Changing a minibinder against a phage tail protein

The target is a phage tail protein, or possibly one domain of it.

Target sequence: MHLSIDSLKEAGAFTGAPIEKEITWKQGDKELTATVYVRPLSYSTAVSDLLAMNGKVDGVAGRIAASIVDEEGKPVFTPADITGEADPGRGALDGNLTIALLTVIAEVNNLGKTTSSAN

The site is mostly helical. It includes target residues around Leu51, Val60 and Arg63, a stretch from Gly95 to Asn110, and loop residues such as Leu41 and Ala92. The binder is a helical minibinder of 90 residues.

Starting design: SIEKAFAVLEFLAADEVRGRAAPDEGYTEEDMDRDLEEVFSERFLRLAFRAFGVESEAEYRRAKREGRRRARETGREALREVREARRRAQ

Co-folded model of the target and the binder:
């Protein structure tokens, strides 16, 4: 590629760019797959805003809402979508999916971490 | 694998503590223990370990103890890092 801002954006070279990930989770007897886009939490001001609500937002739901975005970088979920508070008749997000999302979020935010890390 | 489960718990612990402690100079280890207990509910831990293949009650009890230990240790490390960063800024 020729080096330019545009070619670097297309290659995902900027550190704040959402990272495309494939997730898999079990729902009943089926194994489901989806593509998600994960924004590193260190580059997202949305996490600061959610945590600043101090005790009003479930910490798991808040991190998912801040990290999982669409291709345009817009949040896919609100915390209330995940907890089920947005629509009690619909309920909470599937537990296995919730864990799959957290797994990929942790993976993105822990890239480069080694097991020999000091105390 | 179960190591991925532990990595998730460690990530959540570190991120929770950093978010709570950074804006609050008075944040204590007692505050941390309370906050981590809320994050790591029994329901959540069962979902997390089951998602990574923990099937028996005995295996779950061992994984829970180790997971809570790792999460607390990681949280304390995060708290030390925030406090050190604050001292250097003064």
């Amino acid at each position: 590629m020729h080096l330019s801002i545009d070619s670097l954006k297309e290659a995902g070279a900027f550190t704040g760019a959402p990272i495309e990930k494939e997730i898999t989770w079990k729902q009943g007897d089926k194994e489901l797959t989806a593509t998600v886009y994960v924004r590193p939490l260190s580059y997202s001001t949305a996490v600061s805003d959610l945590l600043a609500m101090n005790g009003k937002v479930d910490g798991v739901a808040g991190r998912i809402a801040a990290s999982i975005v669409d291709e345009e970088g817009k949040p896919v979920f609100t915390p209330a979508d995940i907890t089920g508070e947005a629509d009690p008749g619909r309920g909470a997000l599937d537990g296995n999916l919730t864990i799959a999302l957290l797994t990929v979020i942790a993976e993105v935010n822990n890239l480069g971490k080694t097991t020999s890390s000091a105390n | 694998s179960i190591e991925k489960a532990f990595a998730v718990l460690e990530f959540l612990a570190a991120d929770e503590v950093r978010g709570r402690a950074a804006p609050d100079e008075g944040y204590t280890e007692e505050d941390m223990d309370r906050d981590l207990e809320e994050v790591f509910s029994e329901r959540f831990l069962r979902l997390a370990f089951r998602a990574f293949g923990v099937e028996s009650e005995a295996e779950y009890r061992r994984a829970k103890r180790e997971g809570r230990r790792r999460a607390r240790e990681t949280g304390r490390e995060a708290l030390r890092e925030v406090r050190e960063a604050r001292r250097r800024a003064q």

All structures here are predictions, and the binding outcomes are computed from them, not measured. Each trial makes one change to the parent, meaning the best design so far, and is compared with it.

1. What does isoleucine in place of Val8, in the binder's first helix, do? Result: predicted affinity rises. Like the valine, Ile8 rests against the target's Leu102 and Thr103. The pose shifts, and binder Leu12 eases away from target Leu102. Since position 8 keeps the same partners, the extra carbon may simply fill the space against them better. Ile8 is carried forward.

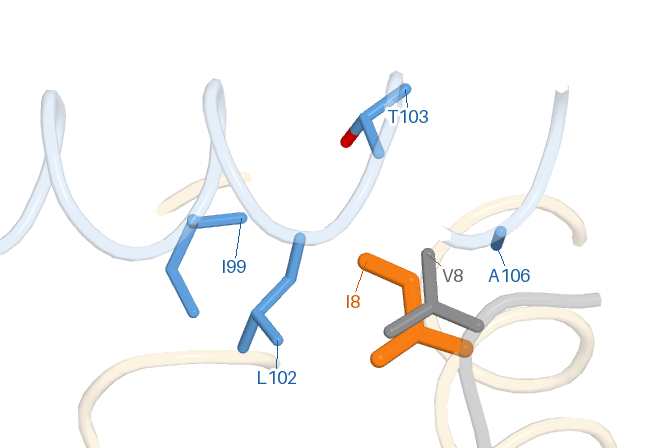
Isoleucine (orange) in place of binder Val8 (gray), with target Ile99, Leu102, Thr103 and Ala106 in blue. These views use one predicted model apiece and draw its polar contacts as dashes; the description keeps to bonds found in a majority of the models.

2. How does leucine in place of Phe44, in the binder's third helix, fare? Result: the change is predicted to be harmless, but no improvement. The phenylalanine lies against target Val60, Ile99 and Leu102, whereas leucine reaches only Val60. The pose moves, with binder Asp15 settling against target Arg63 while binder Glu16 and Phe52 lose some packing. A smaller nonpolar side chain apparently suffices, and the parent keeps Phe44.

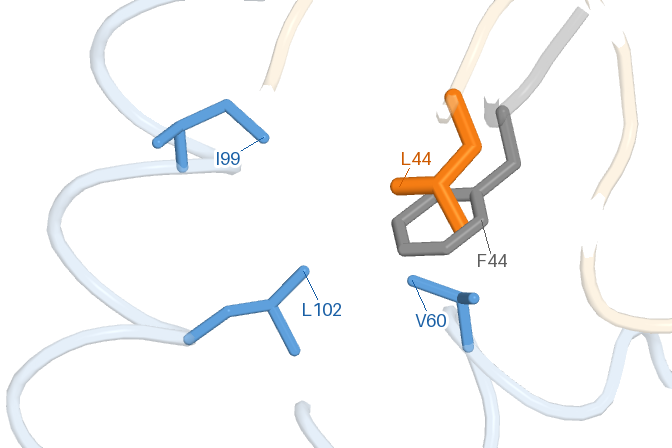
Leucine in place of binder Phe44, with target Val60, Ile99 and Leu102.

3. What follows from isoleucine in place of Arg43, in the binder's third helix? Result: predicted affinity falls sharply. The arginine only grazes target Ala92, yet the variant cannot be placed reliably on the target. So slight a contact does not explain the loss, though the long, charged side chain may support the binder's own structure. Arg43 stays.

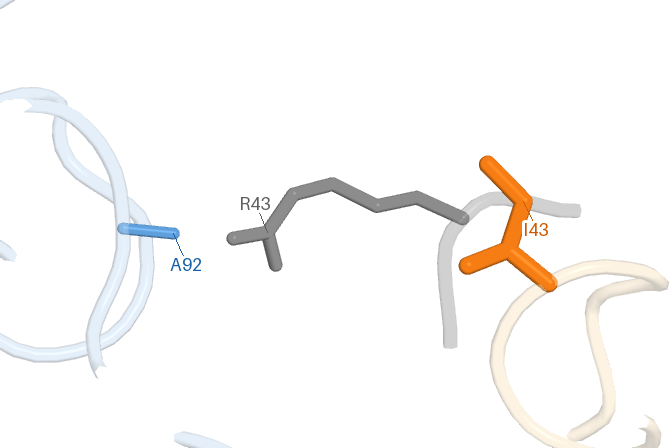
Isoleucine in place of binder Arg43, with target Ala92.

4. What happens with alanine in place of Val39, in the binder's second helix? Result: the change is predicted to be harmful. Valine brushes target Val60, while alanine makes no lasting contact. In the shifted pose, binder Phe11 and Leu12 gain packing on target Arg63 and Leu102 respectively, but binder Glu16 loses its packing and salt bridge with Arg63. The valine's bulk may help seat the binder, and it is retained.

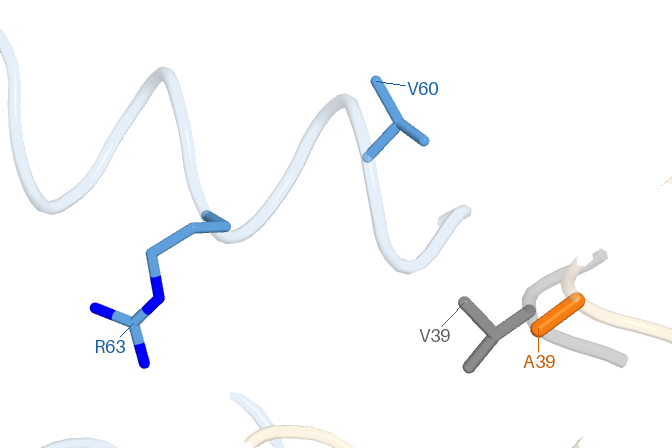
Alanine in place of binder Val39, with target Val60 and Arg63.

5. What is the effect of methionine in place of Leu47, in the binder's third helix? Result: this change is predicted to be helpful. Leucine sits against target Gly95 and Ile99, and methionine keeps both while extending to Thr98. Elsewhere, binder Arg20 comes to rest on target Leu51, and binder Glu16 stops packing against target Arg63. A longer, flexible nonpolar chain probably follows this helix surface better, especially where glycine leaves room. Met47 joins Ile8 in the parent.

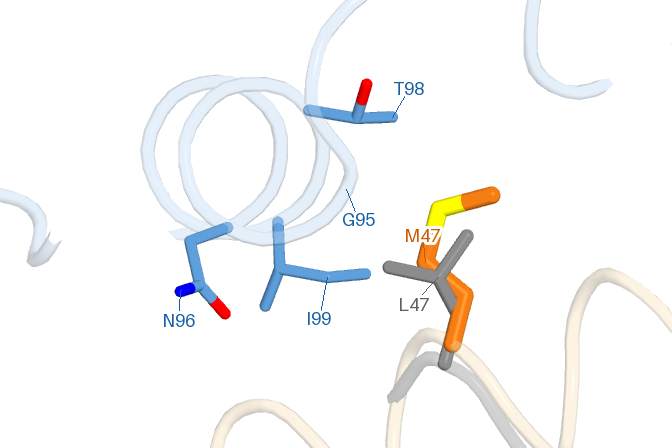
Methionine in place of binder Leu47, with target Gly95, Asn96, Thr98 and Ile99.

6. How does the design respond to tyrosine in place of binder Phe44? Result: there is a large fall in predicted affinity. In this parent, phenylalanine contacts target Val60 and Leu102, and tyrosine adds Ile99. However, the pose shifts, breaking the salt bridge from binder Glu16 to target Arg63. Binder Arg20 also loses its packing on target Leu51 and its hydrogen bond to that residue's backbone. Since leucine was tolerated, the likely trouble is fitting a polar hydroxyl among nonpolar neighbors. Phe44 remains.

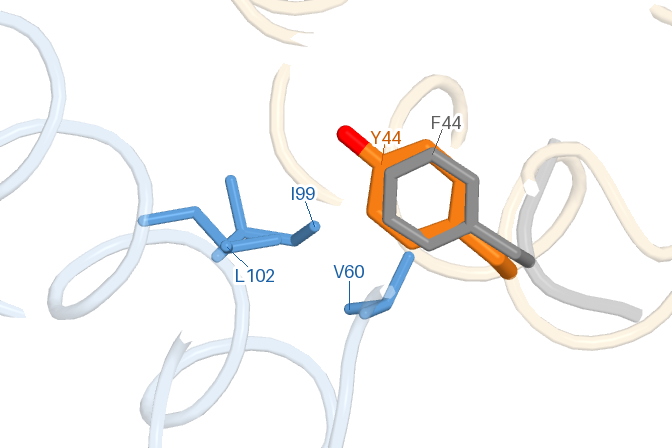
Tyrosine in place of binder Phe44, with target Val60, Ile99 and Leu102.

7. What comes of methionine in place of Leu12, in the binder's first helix? Result: predicted affinity falls. Leucine lightly touches target Val60, Arg63 and Leu102. Methionine presses more fully on Val60 and Leu102, and binder Phe44 gains contact with target Ile99, but binder Arg20 loses its hydrogen bond to the backbone of target Leu51. The added packing may not repay that loss or the cost of ordering a flexible chain. The parent keeps Leu12.

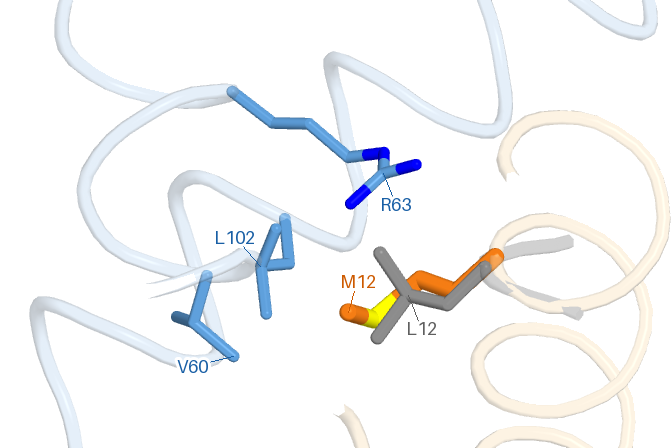
Methionine in place of binder Leu12, with target Val60, Arg63 and Leu102.

8. What about methionine in place of Glu16, in the binder's first helix? Result: the prediction is that this change is harmful. Glutamate forms a salt bridge with target Arg63, whereas uncharged methionine finds no stable partner. The pose moves, and binder Arg20 lets go of target Leu51. Binder Phe11, Leu12 and Phe44 gain packing, which apparently cannot make up for these losses. Glu16 is kept.

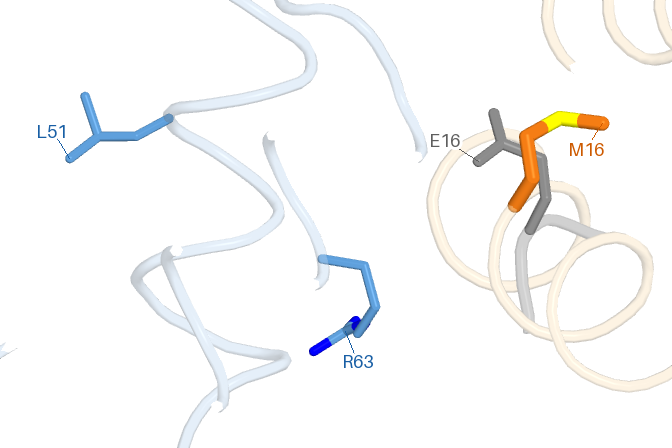
Methionine in place of binder Glu16, with target Leu51 and Arg63.

9. Does lysine in place of Glu10, in the binder's first helix, alter anything? Result: predicted affinity is essentially unchanged. Neither side chain holds a contact with the target, which probably explains why reversing the charge matters so little. The parent keeps Glu10.

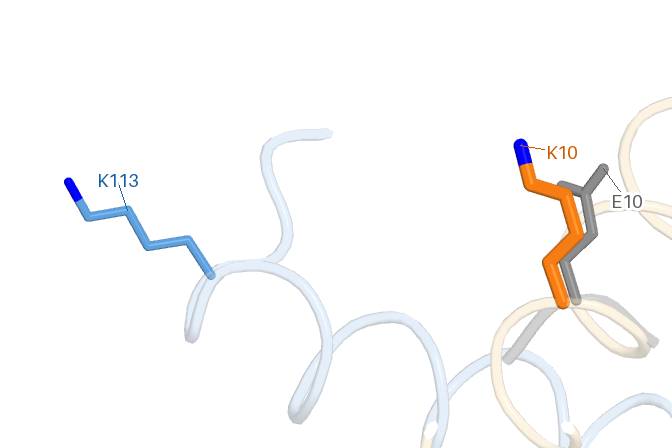
Lysine in place of binder Glu10, with target Lys113.

10. How does glutamine in place of Phe52, in the binder's third helix, compare? Result: the change is predicted to be harmless. The ring lies against target Ile99, which glutamine only skims. Giving up that packing has little effect, suggesting that it is peripheral to the interface. With nothing gained, Phe52 stays.

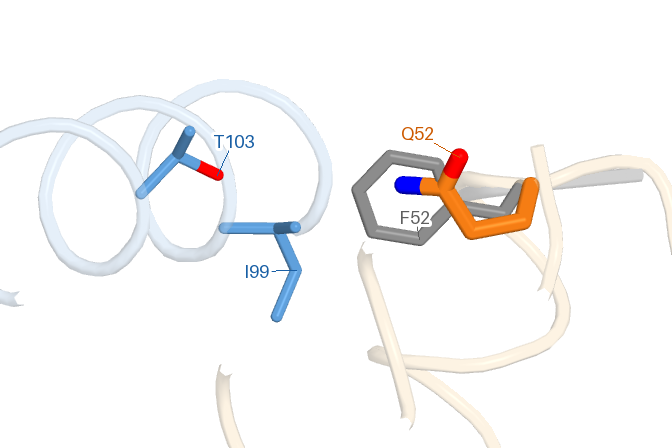
Glutamine in place of binder Phe52, with target Ile99 and Thr103.

11. What does tyrosine in place of Phe11, in the binder's first helix, bring? Result: a fall in predicted affinity. Phenylalanine nestles against target Ile105, Ala106 and Asn109. Tyrosine keeps Ile105 and Ala106 but loses Asn109, and binder Arg20 loses its hydrogen bond to the backbone of target Leu51. The hydroxyl may keep the ring from seating as well in this largely nonpolar spot. Phe11 is retained.

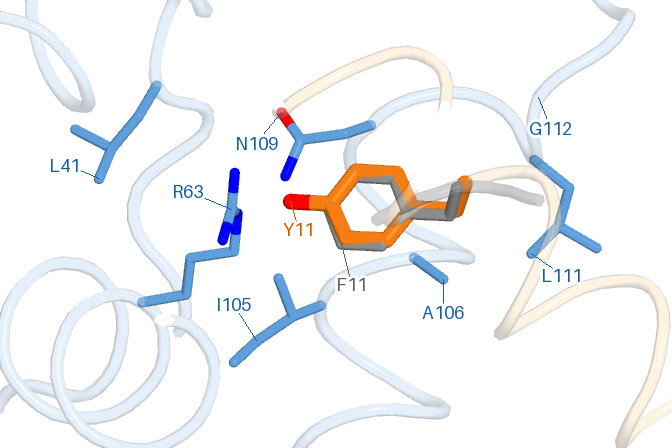
Tyrosine in place of binder Phe11, with target residues including Leu41, Ile105, Ala106 and Asn109.

12. And lysine in place of binder Phe11? Result: the change is predicted to be very harmful. Where the ring lay against target Ile105, Ala106 and Asn109, lysine has no contacts that can be trusted, because the modelled complex has no dependable arrangement. A flexible chain with a charged tip is probably a poor substitute for a flat nonpolar surface here. The parent is unchanged.

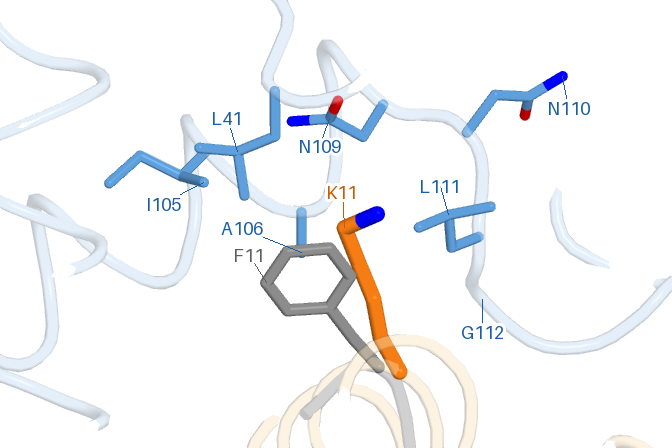
Lysine in place of binder Phe11, overlaid on the parent's pose, with target residues including Leu41, Ile105, Ala106 and Asn109.

13. What happens with leucine in place of binder Val39? Result: predicted affinity rises. Valine only just reaches target Val60, while leucine settles against target Gly59. Glycine has no side chain, so a longer nonpolar group can approach the helix backbone there. Together with the alanine trial, this suggests that reach matters at position 39. Leu39 is carried forward with Ile8 and Met47.

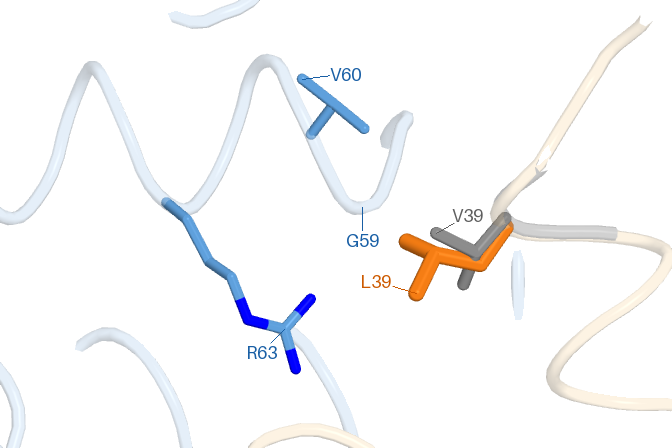
Leucine in place of binder Val39, with target Gly59, Val60 and Arg63.

14. What is the effect of glutamate in place of binder Phe11? Result: predicted affinity drops steeply. In the current parent, the ring contacts target Leu41, Ile105, Ala106 and Asn109. Glutamate gives these up and forms a salt bridge with target Arg63. The pose shifts, and binder Arg20 loses both its hydrogen bond and its packing with target Leu51. The new charge pair seems a poor trade for the ring's packing, and Phe11 stays.

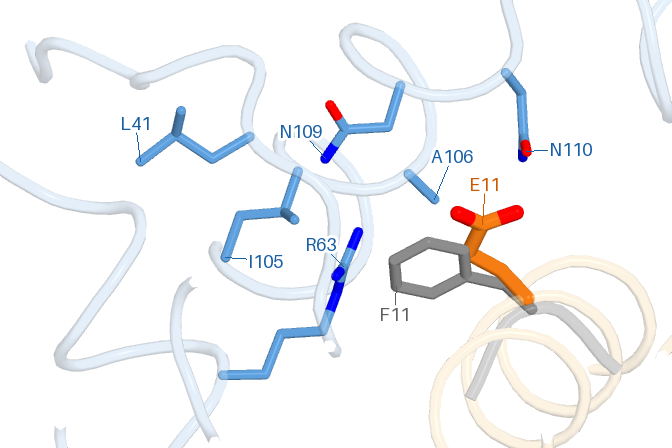
Glutamate in place of binder Phe11, with target residues including Leu41, Arg63, Ile105, Ala106 and Asn109.

15. How does threonine in place of binder Phe11 fare? Result: this is predicted to be very harmful. Threonine keeps target Ala106 but loses the ring's contacts with Leu41, Ile105 and Asn109. Again the pose moves and binder Arg20 parts from target Leu51. Threonine is uncharged, so charge alone cannot explain the losses at this position, which seems to need both bulk and nonpolar character. Phe11 remains.

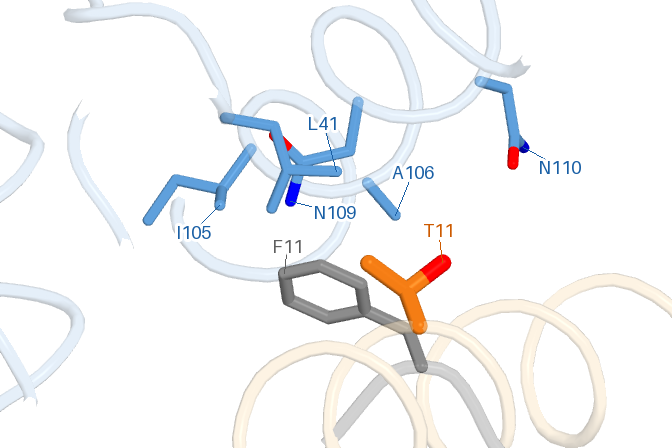
Threonine in place of binder Phe11, with target Leu41, Ile105, Ala106, Asn109 and Asn110.

16. What follows from arginine in place of Ala48, in the binder's third helix? Result: predicted affinity falls a long way. Alanine lightly touches target Ile99, and with arginine no reliable docking emerges. A long, charged chain may crowd the place where the two helices meet, although this is uncertain without a trustworthy pose. Ala48 is kept.

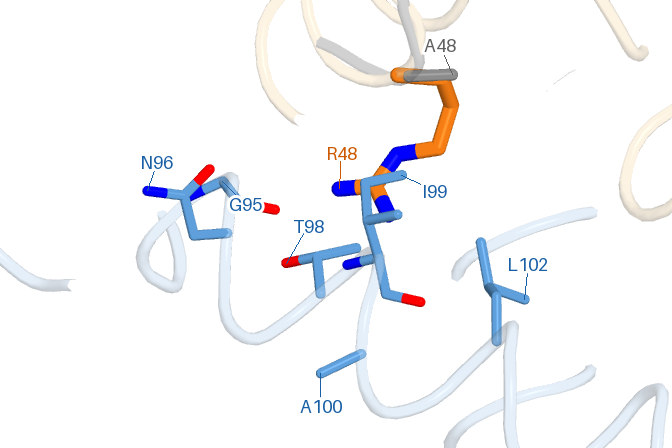
Arginine in place of binder Ala48, overlaid on the parent's pose, with target residues including Gly95, Thr98, Ile99 and Leu102.

The best design is the one from trial 13, carrying Ile8, Leu39 and Met47. Its predicted affinity is far above that of the starting design, and its interface is modelled with confidence.

Final design: SIEKAFAILEFLAADEVRGRAAPDEGYTEEDMDRDLEELFSERFLRMAFRAFGVESEAEYRRAKREGRRRARETGREALREVREARRRAQ

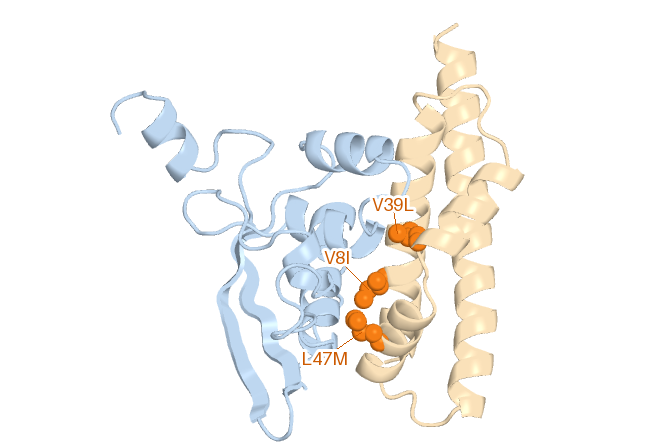
The whole final complex, with the target pale blue, the binder pale orange and the side chains that differ from the start as orange spheres.

For this target, the predictions favor close nonpolar packing. Binder position 11 does best with phenylalanine against target Leu41, Ile105, Ala106 and Asn109. Around it, they favor isoleucine at binder position 8 against target Leu102 and Thr103, leucine at 39 against Gly59, and methionine at 47 against Gly95, Thr98 and Ile99. Position 44 takes phenylalanine or leucine near target Val60, and binder Ala51 also rests on target Ile99.

They also favor keeping the polar links. Binder Asp15 and Glu16 form salt bridges with target Arg63, and binder Arg20 hydrogen-bonds to the backbone of target Leu51. Of these binder residues, only Glu16 is tested directly, but several harmful changes disturb Arg20. Binder positions 10 and 52 tolerate the polar replacements tried.

The predictions argue against polar or charged side chains at binder position 11, tyrosine at 44, methionine at 12 or 16, and alanine at 39. Isoleucine at 43 and arginine at 48 are also to be avoided, even though the original residues there hardly touch the target.